Nanobody variants against an SseB N-terminal domain-containing protein from Gemmataceae

Target sequence: MSDEIQPFVVYRIDGAQMECALWQFKDGQKALAFFLSGDAATSFKESANLGPEWKIFCPAREALLQMLKGCHEAGIGYAVLDPDLERAKRIFNIQDILSAVAE

Starting nanobody, numbered sequentially along the chain: QVQLVESVGGLVQPGDSLRLSCAASGPTYSIFATAWFRQVPGKEREFVSHIAFDGSTYYADSVEGRFTISRDSAKRTVYLQMNTLAPEDTAAYYCAAGTKWSFRLDSLKAYDSWGQGTLVTVSS

Here is the predicted structure of the unmutated complex.
């Protein structure tokens, strides 16, 4: 197995706005949600009652890194892998991810 | 680093059409949106239209219905078809690409790569 896992994200483009689906901690902080499969992303979309304008895509590695940079600049400090509505088991600090891959 | 090369603009009469193209090179798979902006000397650069990575399009009110943005992914080229041109469309037109996720695609801050601009003049 030579390929890296490339996660899925849920997003919406509405007019001039380009949004990503966020997961919310109990304290109100927000995190980028991403998923190991399209099915997991779809299940999250349905459970969160996100409307039909929300779509799923699988960014390539570089596109994902640029998405994380954009989120961090917007004040979104975390990413969570495969969350459900109540719990996130895998939580990542975005700055730590960006620092680990920086040259 | 994405690089953008714009087509030559032109001098046209009111009511004419003109098509601009913007060819991209480099890591184009990282482009979230490509847009056209325009600037009249002495005024601020204004948004014209964008096309996002998923094909979604959006237009400034002043050009909606007259201009059409499209993309040929095989040629890595975005087009702006400008119909029913009027003297107020006279401007330098800039192609721009955004390579990071941005929450407002009509903002200059969304775009980190720019063409050199091409002049479109609509005269009587």
């Amino acid at each position: 197995m030579s390929d890296e896992i490339q996660p899925f994200v849920v997003y919406r483009i509405d007019g001039a706005q380009m949004e990503c689906a966020l997961w919310q901690f109990k304290d109100g902080q927000k995190a980028l949600a991403f998923f190991l499969s399209g099915d997991a992303a779809t299940s999250f979309k349905e459970s969160a009652n996100l409307g039909p304008e929300w779509k799923i895509f699988c960014p390539a590695r570089e596109a994902l890194l640029q998405m994380l940079k954009g989120c961090h600049e917007a004040g979104i400090g975390y990413a969570v892998l495969d969350p459900d509505l109540e719990r996130a088991k895998r939580i990542f600090n975005i700055q730590d991810i960006l620092s680990a891959v920086a040259e | 680093q994405v690089q953008l090369v714009e087509s030559v603009g032109g001098l046209v009469q009111p009511g004419d059409s003109l098509r601009l193209s913007c060819a991209a090179s480099g890591p184009t798979y990282s482009i979230f949106a490509t847009a056209w902006f325009r600037q009249v000397p002495g005024k601020e650069r204004e948004f014209v239209s964008h096309i996002a990575f998923d094909g979604s399009t959006y237009y400034a009110d002043s050009v909606e219905g007259r201009f059409t943005i499209s993309r040929d992914s095989a040629k890595r080229t975005v087009y702006l078809q400008m119909n029913t041109l009027a003297p107020e469309d006279t401007a330098a037109y800039y192609c721009a690409a955004g390579t990071k996720w941005s929450f407002r695609l009509d903002s200059l801050k969304a775009y980190d790569s720019w063409g050199q601009g091409t002049l479109v003049t609509v005269s009587s």

All structures here are modeled, and every effect on binding is a computed estimate that has not been tested by experiment.

1. The Tyr29→Ala/Ala33→Gln variant is predicted to bind the target better than the starting design. Both edits lie in CDR1. Alanine gives up the tyrosine's contact with Glu62 in a target helix, while Gln33 just grazes target Met18. Elsewhere, binder Phe32 loses Met18, but in CDR3 Phe103 gains target Cys20 and Leu105 settles against target Ala16. The benefit may come from this closer CDR3 fit, though neither edit can be credited alone. The variant becomes the incumbent.

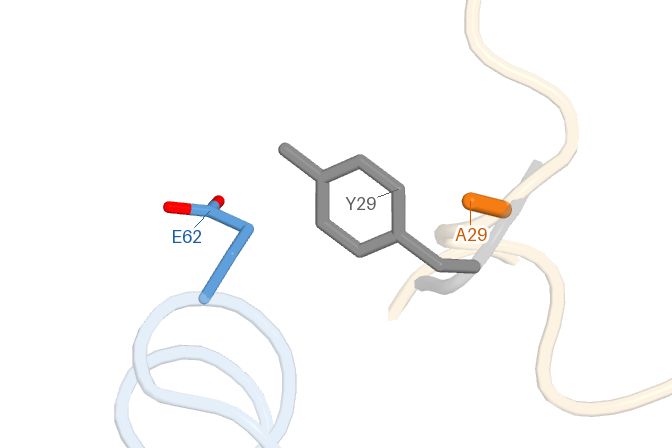
Tyr29→Ala beside target Glu62, with the old side chain in gray, the new one in orange and target residues in blue. Throughout, dashed lines are the polar contacts of just the one model drawn; the text follows the consensus of the predictions, so the two can differ.

2. Next comes Phe32→Gln, and the predicted call is a large reduction in binding. In the incumbent, this CDR1 ring rests against Ala63 and Gln66 of the target helix. The variant yields no reliable bound model, so its contacts cannot be read. Glutamine is flexible and polar, and probably cannot replace the broad, flat surface that phenylalanine offers the helix.

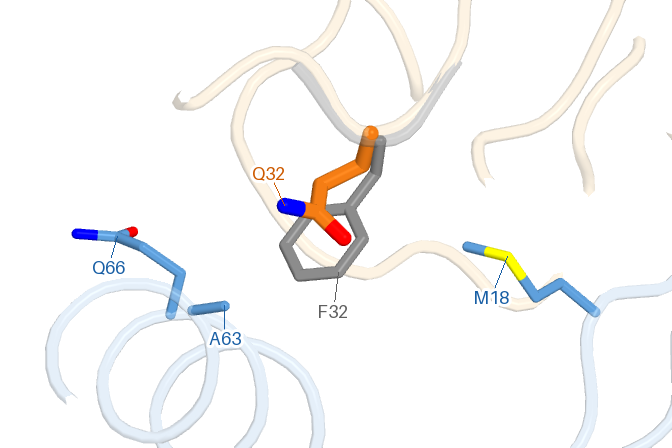
Phe32→Gln, laid onto the earlier design's pose, with target Met18, Ala63 and Gln66.

3. Against the target, the Gln33→Gly/Leu105→Pro form is predicted to perform far worse than the incumbent. Gly33 loses the faint contact with target Met18. In CDR3, Pro105 still lies against target Ala16 and Met18 and adds Gln17, but the leucine's main-chain hydrogen bond to Ala16 is gone. Proline has no amide hydrogen to donate and restricts the backbone, which makes it the likelier cause, although glycine could also loosen CDR1.

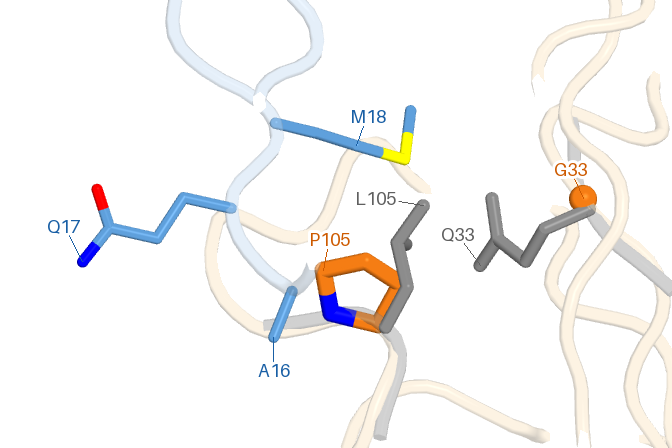
Leu105→Pro and Gln33→Gly with target Ala16, Gln17 and Met18.

4. Here Asp54→Glu/Leu105→Val sharply lowers predicted binding. In the incumbent, Asp54 of CDR2 hydrogen-bonds to target Tyr11 and forms a salt bridge with target Lys55, while Leu105 covers Ala16 and Met18. The variant cannot be placed on the target with confidence. Glutamate keeps the charge but carries it one methylene farther out, and valine shortens the hydrophobic reach. Either could spoil the fit.

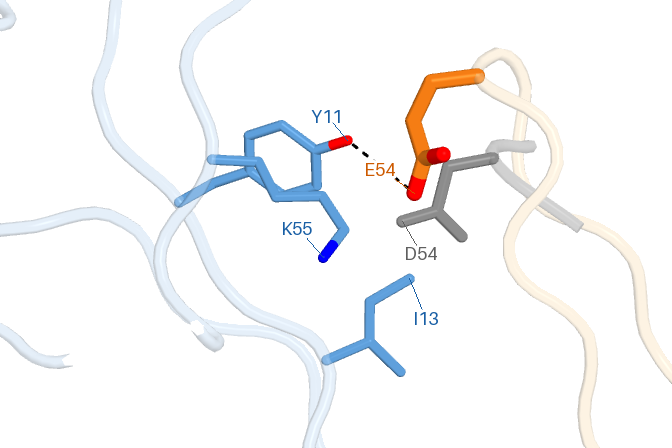
Asp54→Glu with target Tyr11, Ile13 and Lys55.

5. The Ser56→Thr/Phe103→Leu variant is expected to bind the target worse. Thr56 in CDR2 keeps the serine's contact with target Ile13. Leu103 keeps the main-chain hydrogen bond to target Met18 but loses the ring's contacts with Cys20, Cys71 and Ala74. Binder His50 picks up a hydrogen bond to the backbone of target Gly15, and binder Phe53 slips off Met18. The simplest reading is that leucine underfills the nonpolar patch between the target's strand and helix, though the threonine may contribute.

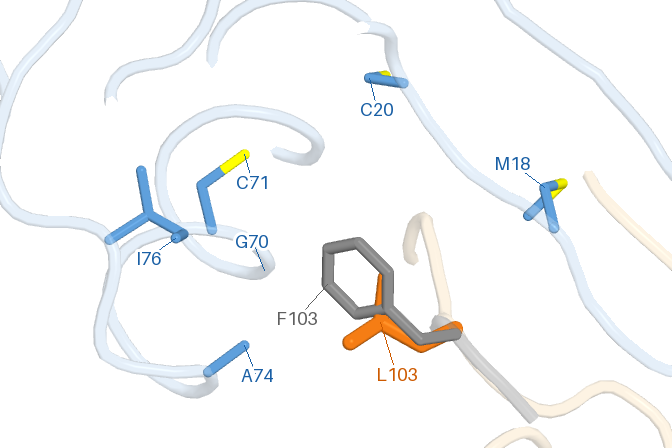
Phe103→Leu with target Met18, Cys20, Cys71, Ala74 and Ile76.

6. For Phe53→Leu/Tyr58→Phe, the prediction is greatly reduced binding. In the incumbent's CDR2, Phe53 sits on a hydrophobic strand surface made of target Tyr11, Met18 and Phe57, and Tyr58 lies along the target loop at Gly15 and Ala16. No dependable complex emerges for the variant. Losing an aromatic ring beside the target's own aromatics looks more disruptive than losing a hydroxyl, but the two effects are not separated.

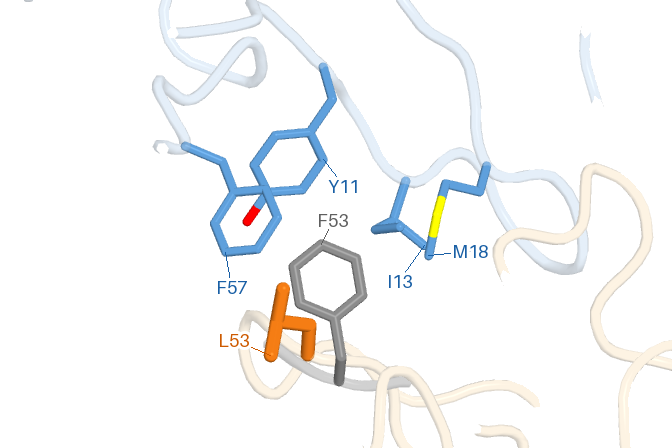
Phe53→Leu with target Tyr11, Ile13, Met18 and Phe57.

7. The Trp101→Val/Asp106→Met form should, by the modeling, perform much worse than the incumbent. Trp101 in CDR3 spans target Tyr11, Met18 and Phe57 on the strands and Met67 on the helix, whereas Asp106 touches only Ala16. The variant's binding mode is left uncertain. Valine has nothing like the area of an indole and would probably leave a hollow in the middle of the interface. Any effect of removing the aspartate's charge is hidden in the same result.

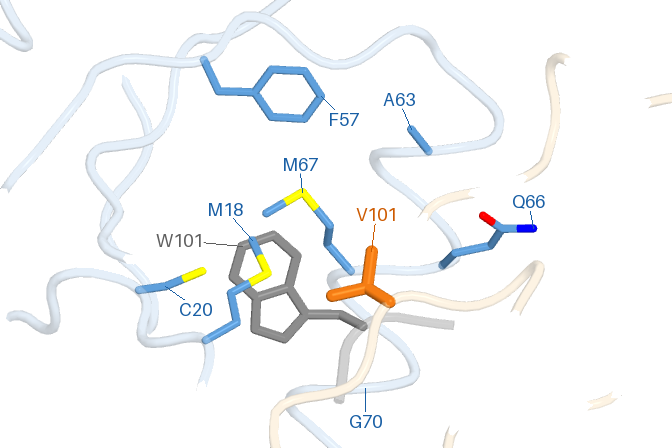
Trp101→Val with target Met18, Cys20, Phe57 and Met67.

8. With Phe32→Ile/Asp54→Glu, computed binding falls steeply. The edits alter both the ring against target Ala63 and Gln66 and the carboxylate that engages Tyr11 and Lys55, and again there is no trustworthy pose. Isoleucine is hydrophobic but branched close to the backbone, so it may fit poorly where a flat ring lay. Glu54 has now appeared in two much weaker predictions, each time with another edit, so the case against it is circumstantial.

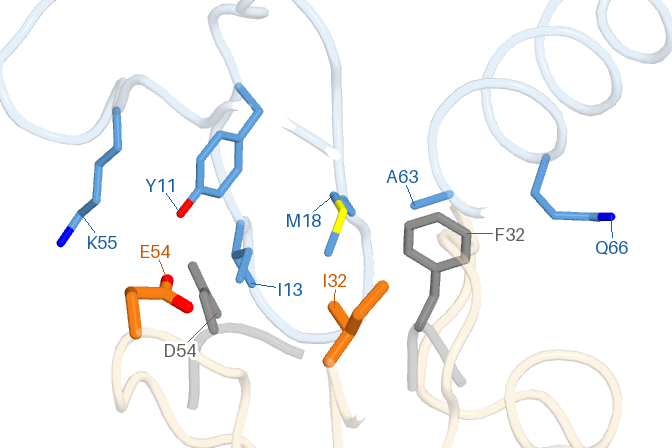
Asp54→Glu and Phe32→Ile with target Tyr11, Lys55, Ala63 and Gln66.

9. The Ser102→Ala variant is predicted to bind the target better. This CDR3 residue only brushes target Met18, before and after, so the contacts do not explain the gain. It sits between Trp101 and Phe103, and removing its hydroxyl may favor the loop shape that presents those rings. Ala102 is carried forward in the new incumbent.

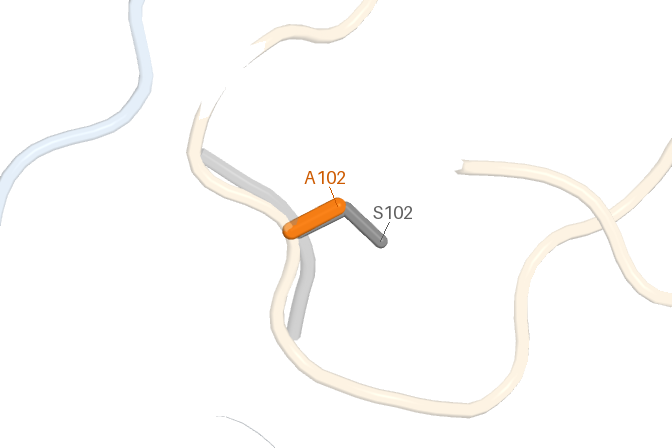
Ser102→Ala, with no target residue close enough to be drawn.

10. Turning to Phe53→Trp/Ser56→Arg/Tyr58→His, the predicted call is a severe loss of binding. These edits rework the CDR2 face that meets target Tyr11, Met18 and Phe57, then Ile13, then Gly15 and Ala16. The model settles on no convincing arrangement. Tryptophan may crowd the phenylalanine's site, arginine puts a long cation by hydrophobic Ile13, and histidine offers a smaller, more polar ring. Their shares of the loss are unknown.

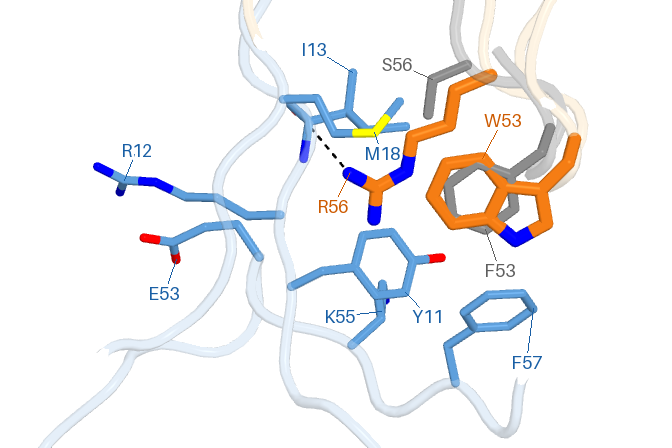
Phe53→Trp and Ser56→Arg with target Tyr11, Ile13, Met18, Lys55 and Phe57.

11. Against the target, the Phe32→Val/Arg104→Asn/Leu105→Phe form is expected to fare far worse than the incumbent. There, Phe32 contacts target Ala63, Gln66 and Met67, Arg104 skims Ala16 and Gln17, and Leu105 bonds to the Ala16 backbone while leaning on Met18. The variant's placement is too uncertain to interpret. Another loss of the ring at 32 fits the earlier results, but a bulky Phe105 could also disturb the backbone pairing.

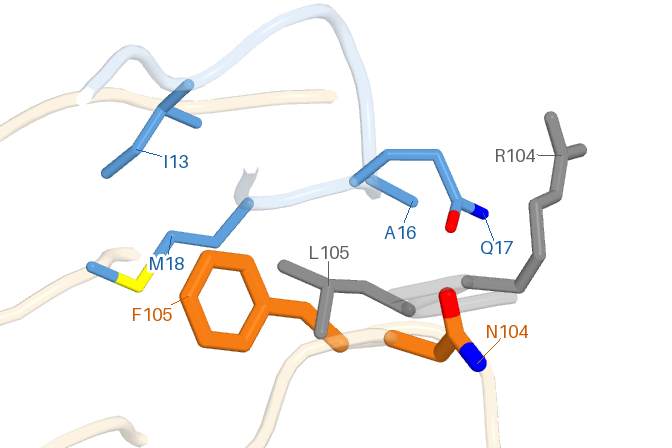
Leu105→Phe and Arg104→Asn with target Ile13, Ala16, Gln17 and Met18.

12. Here Thr34→Met/His50→Val/Ser107→Glu raises predicted binding. The edits fall in CDR1, CDR2 and CDR3 respectively. None of the new side chains holds a steady contact with the target, and His50's light touch on target Gly15 and Ala16 disappears. Binder Trp101, however, regains a hydrogen bond to the Met18 backbone that it had in the starting design. The effect is probably indirect, perhaps through better support beneath the loops. All three edits pass together into the incumbent.

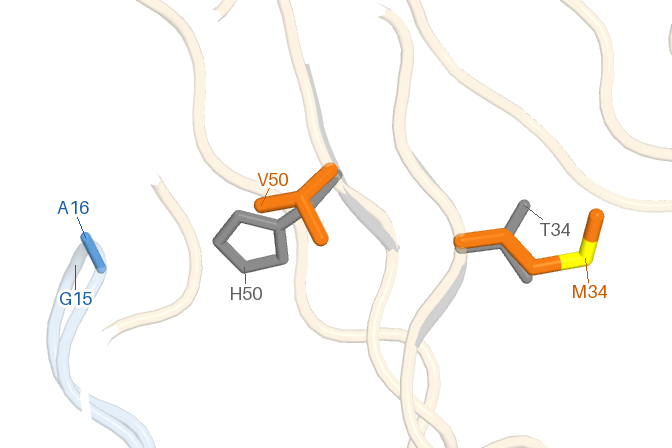
His50→Val and Thr34→Met with target Gly15 and Ala16.

13. The Phe103→Leu/Leu105→Ile/Asp106→Asn variant binds the target worse in the prediction. Ile105 and Asn106 preserve their predecessors' contacts, including the main-chain bond from 105 to target Ala16. Leu103 again holds the Met18 backbone but gives up target Cys20, Cys71, Ala74 and Ile76. Smaller shifts accompany this, with binder Phe32 trading Gln66 for Met67 and Arg104 leaving Gln17. The echo of variant 5 suggests that this patch needs the full ring.

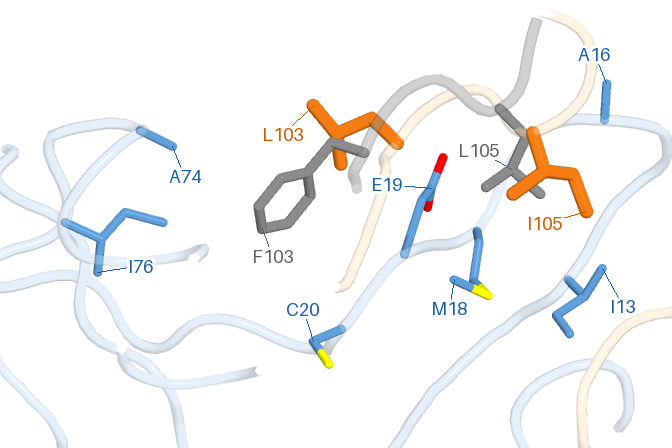
Phe103→Leu and Leu105→Ile with target Ala16, Met18, Cys20, Ala74 and Ile76.

14. For Lys100→Gly/Leu105→Ile, the predicted call is reduced binding. Lys100 in CDR3 lies along target Lys69 and Glu73 and forms a salt bridge with the latter, whereas glycine merely grazes Gln66. Ile105 again keeps the leucine's contacts, while binder Phe32 loses Gln66 and Phe103 loses Ile76. The missing ion pair and a looser loop are plausible causes. Isoleucine is not cleared, though, since both variants carrying it are predicted to be weaker.

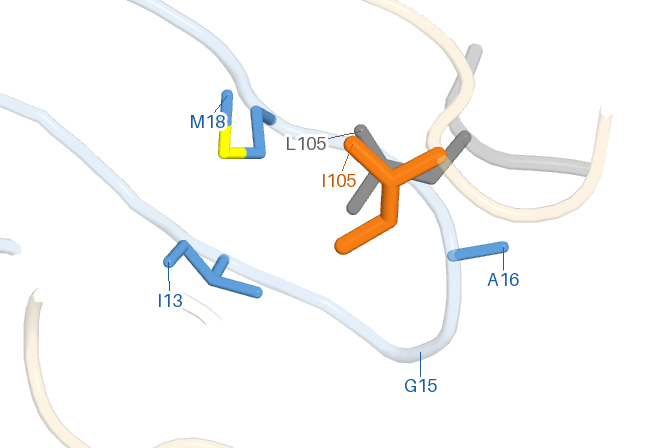
Leu105→Ile with target Ile13, Gly15, Ala16 and Met18.

15. The Phe32→Leu/Arg104→Tyr form is modeled as performing far worse than the incumbent. Tyr104 keeps the arginine's contact with target Gln17. Leu32 leaves Ala63 and Gln66 on the helix and meets Phe57 on the strand instead, and binder Phe103 loses target Cys20 and Ile76. This suggests that the change at 32 disturbs how the nanobody sits, although the lost charge at 104 may matter too.

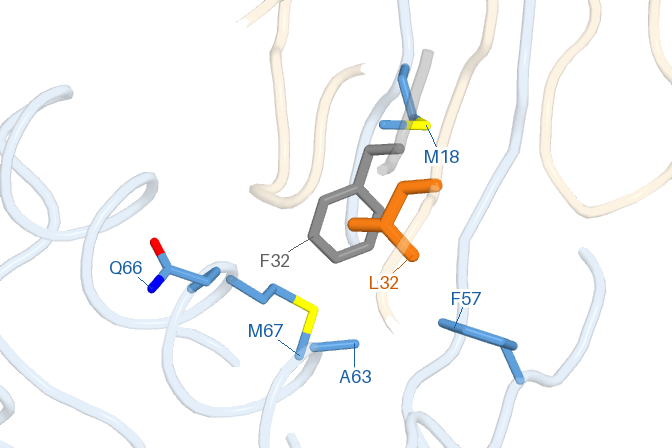
Phe32→Leu with target Met18, Phe57, Ala63, Gln66 and Met67.

16. Here Phe32→Ile, on its own, greatly lowers predicted binding. Isoleucine touches target Met18 in place of Ala63 and Gln66, while binder Phe53 loses Met18 and Phe103 loses Cys20. With no other edit present, the loss belongs to position 32. Glutamine, valine, leucine and isoleucine all accompany large predicted losses, so hydrophobicity alone appears insufficient. The ring's size and shape probably brace the helix and keep the other loops seated.

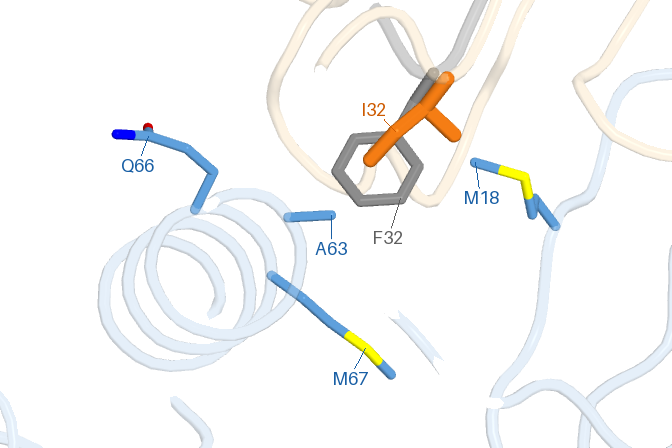
Phe32→Ile with target Met18, Ala63, Gln66 and Met67.

The best design overall is variant 12, which carries Tyr29→Ala/Ala33→Gln/Thr34→Met/His50→Val/Ser102→Ala/Ser107→Glu. It is predicted to bind far better than the start, and its interface is modeled with confidence.

Final sequence: QVQLVESVGGLVQPGDSLRLSCAASGPTASIFQMAWFRQVPGKEREFVSVIAFDGSTYYADSVEGRFTISRDSAKRTVYLQMNTLAPEDTAAYYCAAGTKWAFRLDELKAYDSWGQGTLVTVSS

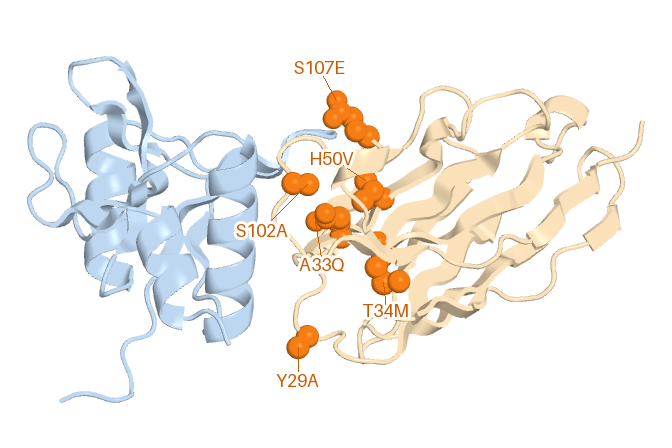
The whole final complex, with the target in pale blue, the binder in pale orange and side chains that differ from the start as orange spheres.

For this target, the predictions favor a binder that lays aromatic rings across its strands and the neighboring helix. Binder Phe32 meets target Ala63 and Gln66, Phe53 and Trp101 share the surface around Tyr11, Met18 and Phe57, and Phe103 covers Cys20, Cys71, Ala74 and Ile76. CDR3 also pairs its backbone with the target's, from 103 to Met18 and from Leu105 to Ala16. At the margins, the favored design has short, acidic Asp54 facing target Tyr11 and Lys55, basic Lys100 facing Glu73, and small Ser56 and aromatic Tyr58 along the stretch from Ile13 to Ala16.

The predictions argue against swapping those rings for aliphatic side chains, enlarging the CDR2 contacts, putting proline at 105 or removing the charge pairs. Only the requirement at 32 is isolated by single edits, and the rest is inferred from combinations. The predicted gains all come from edits that make little or no target contact afterward, so the favored course is to preserve the contact residues and tune the positions around them.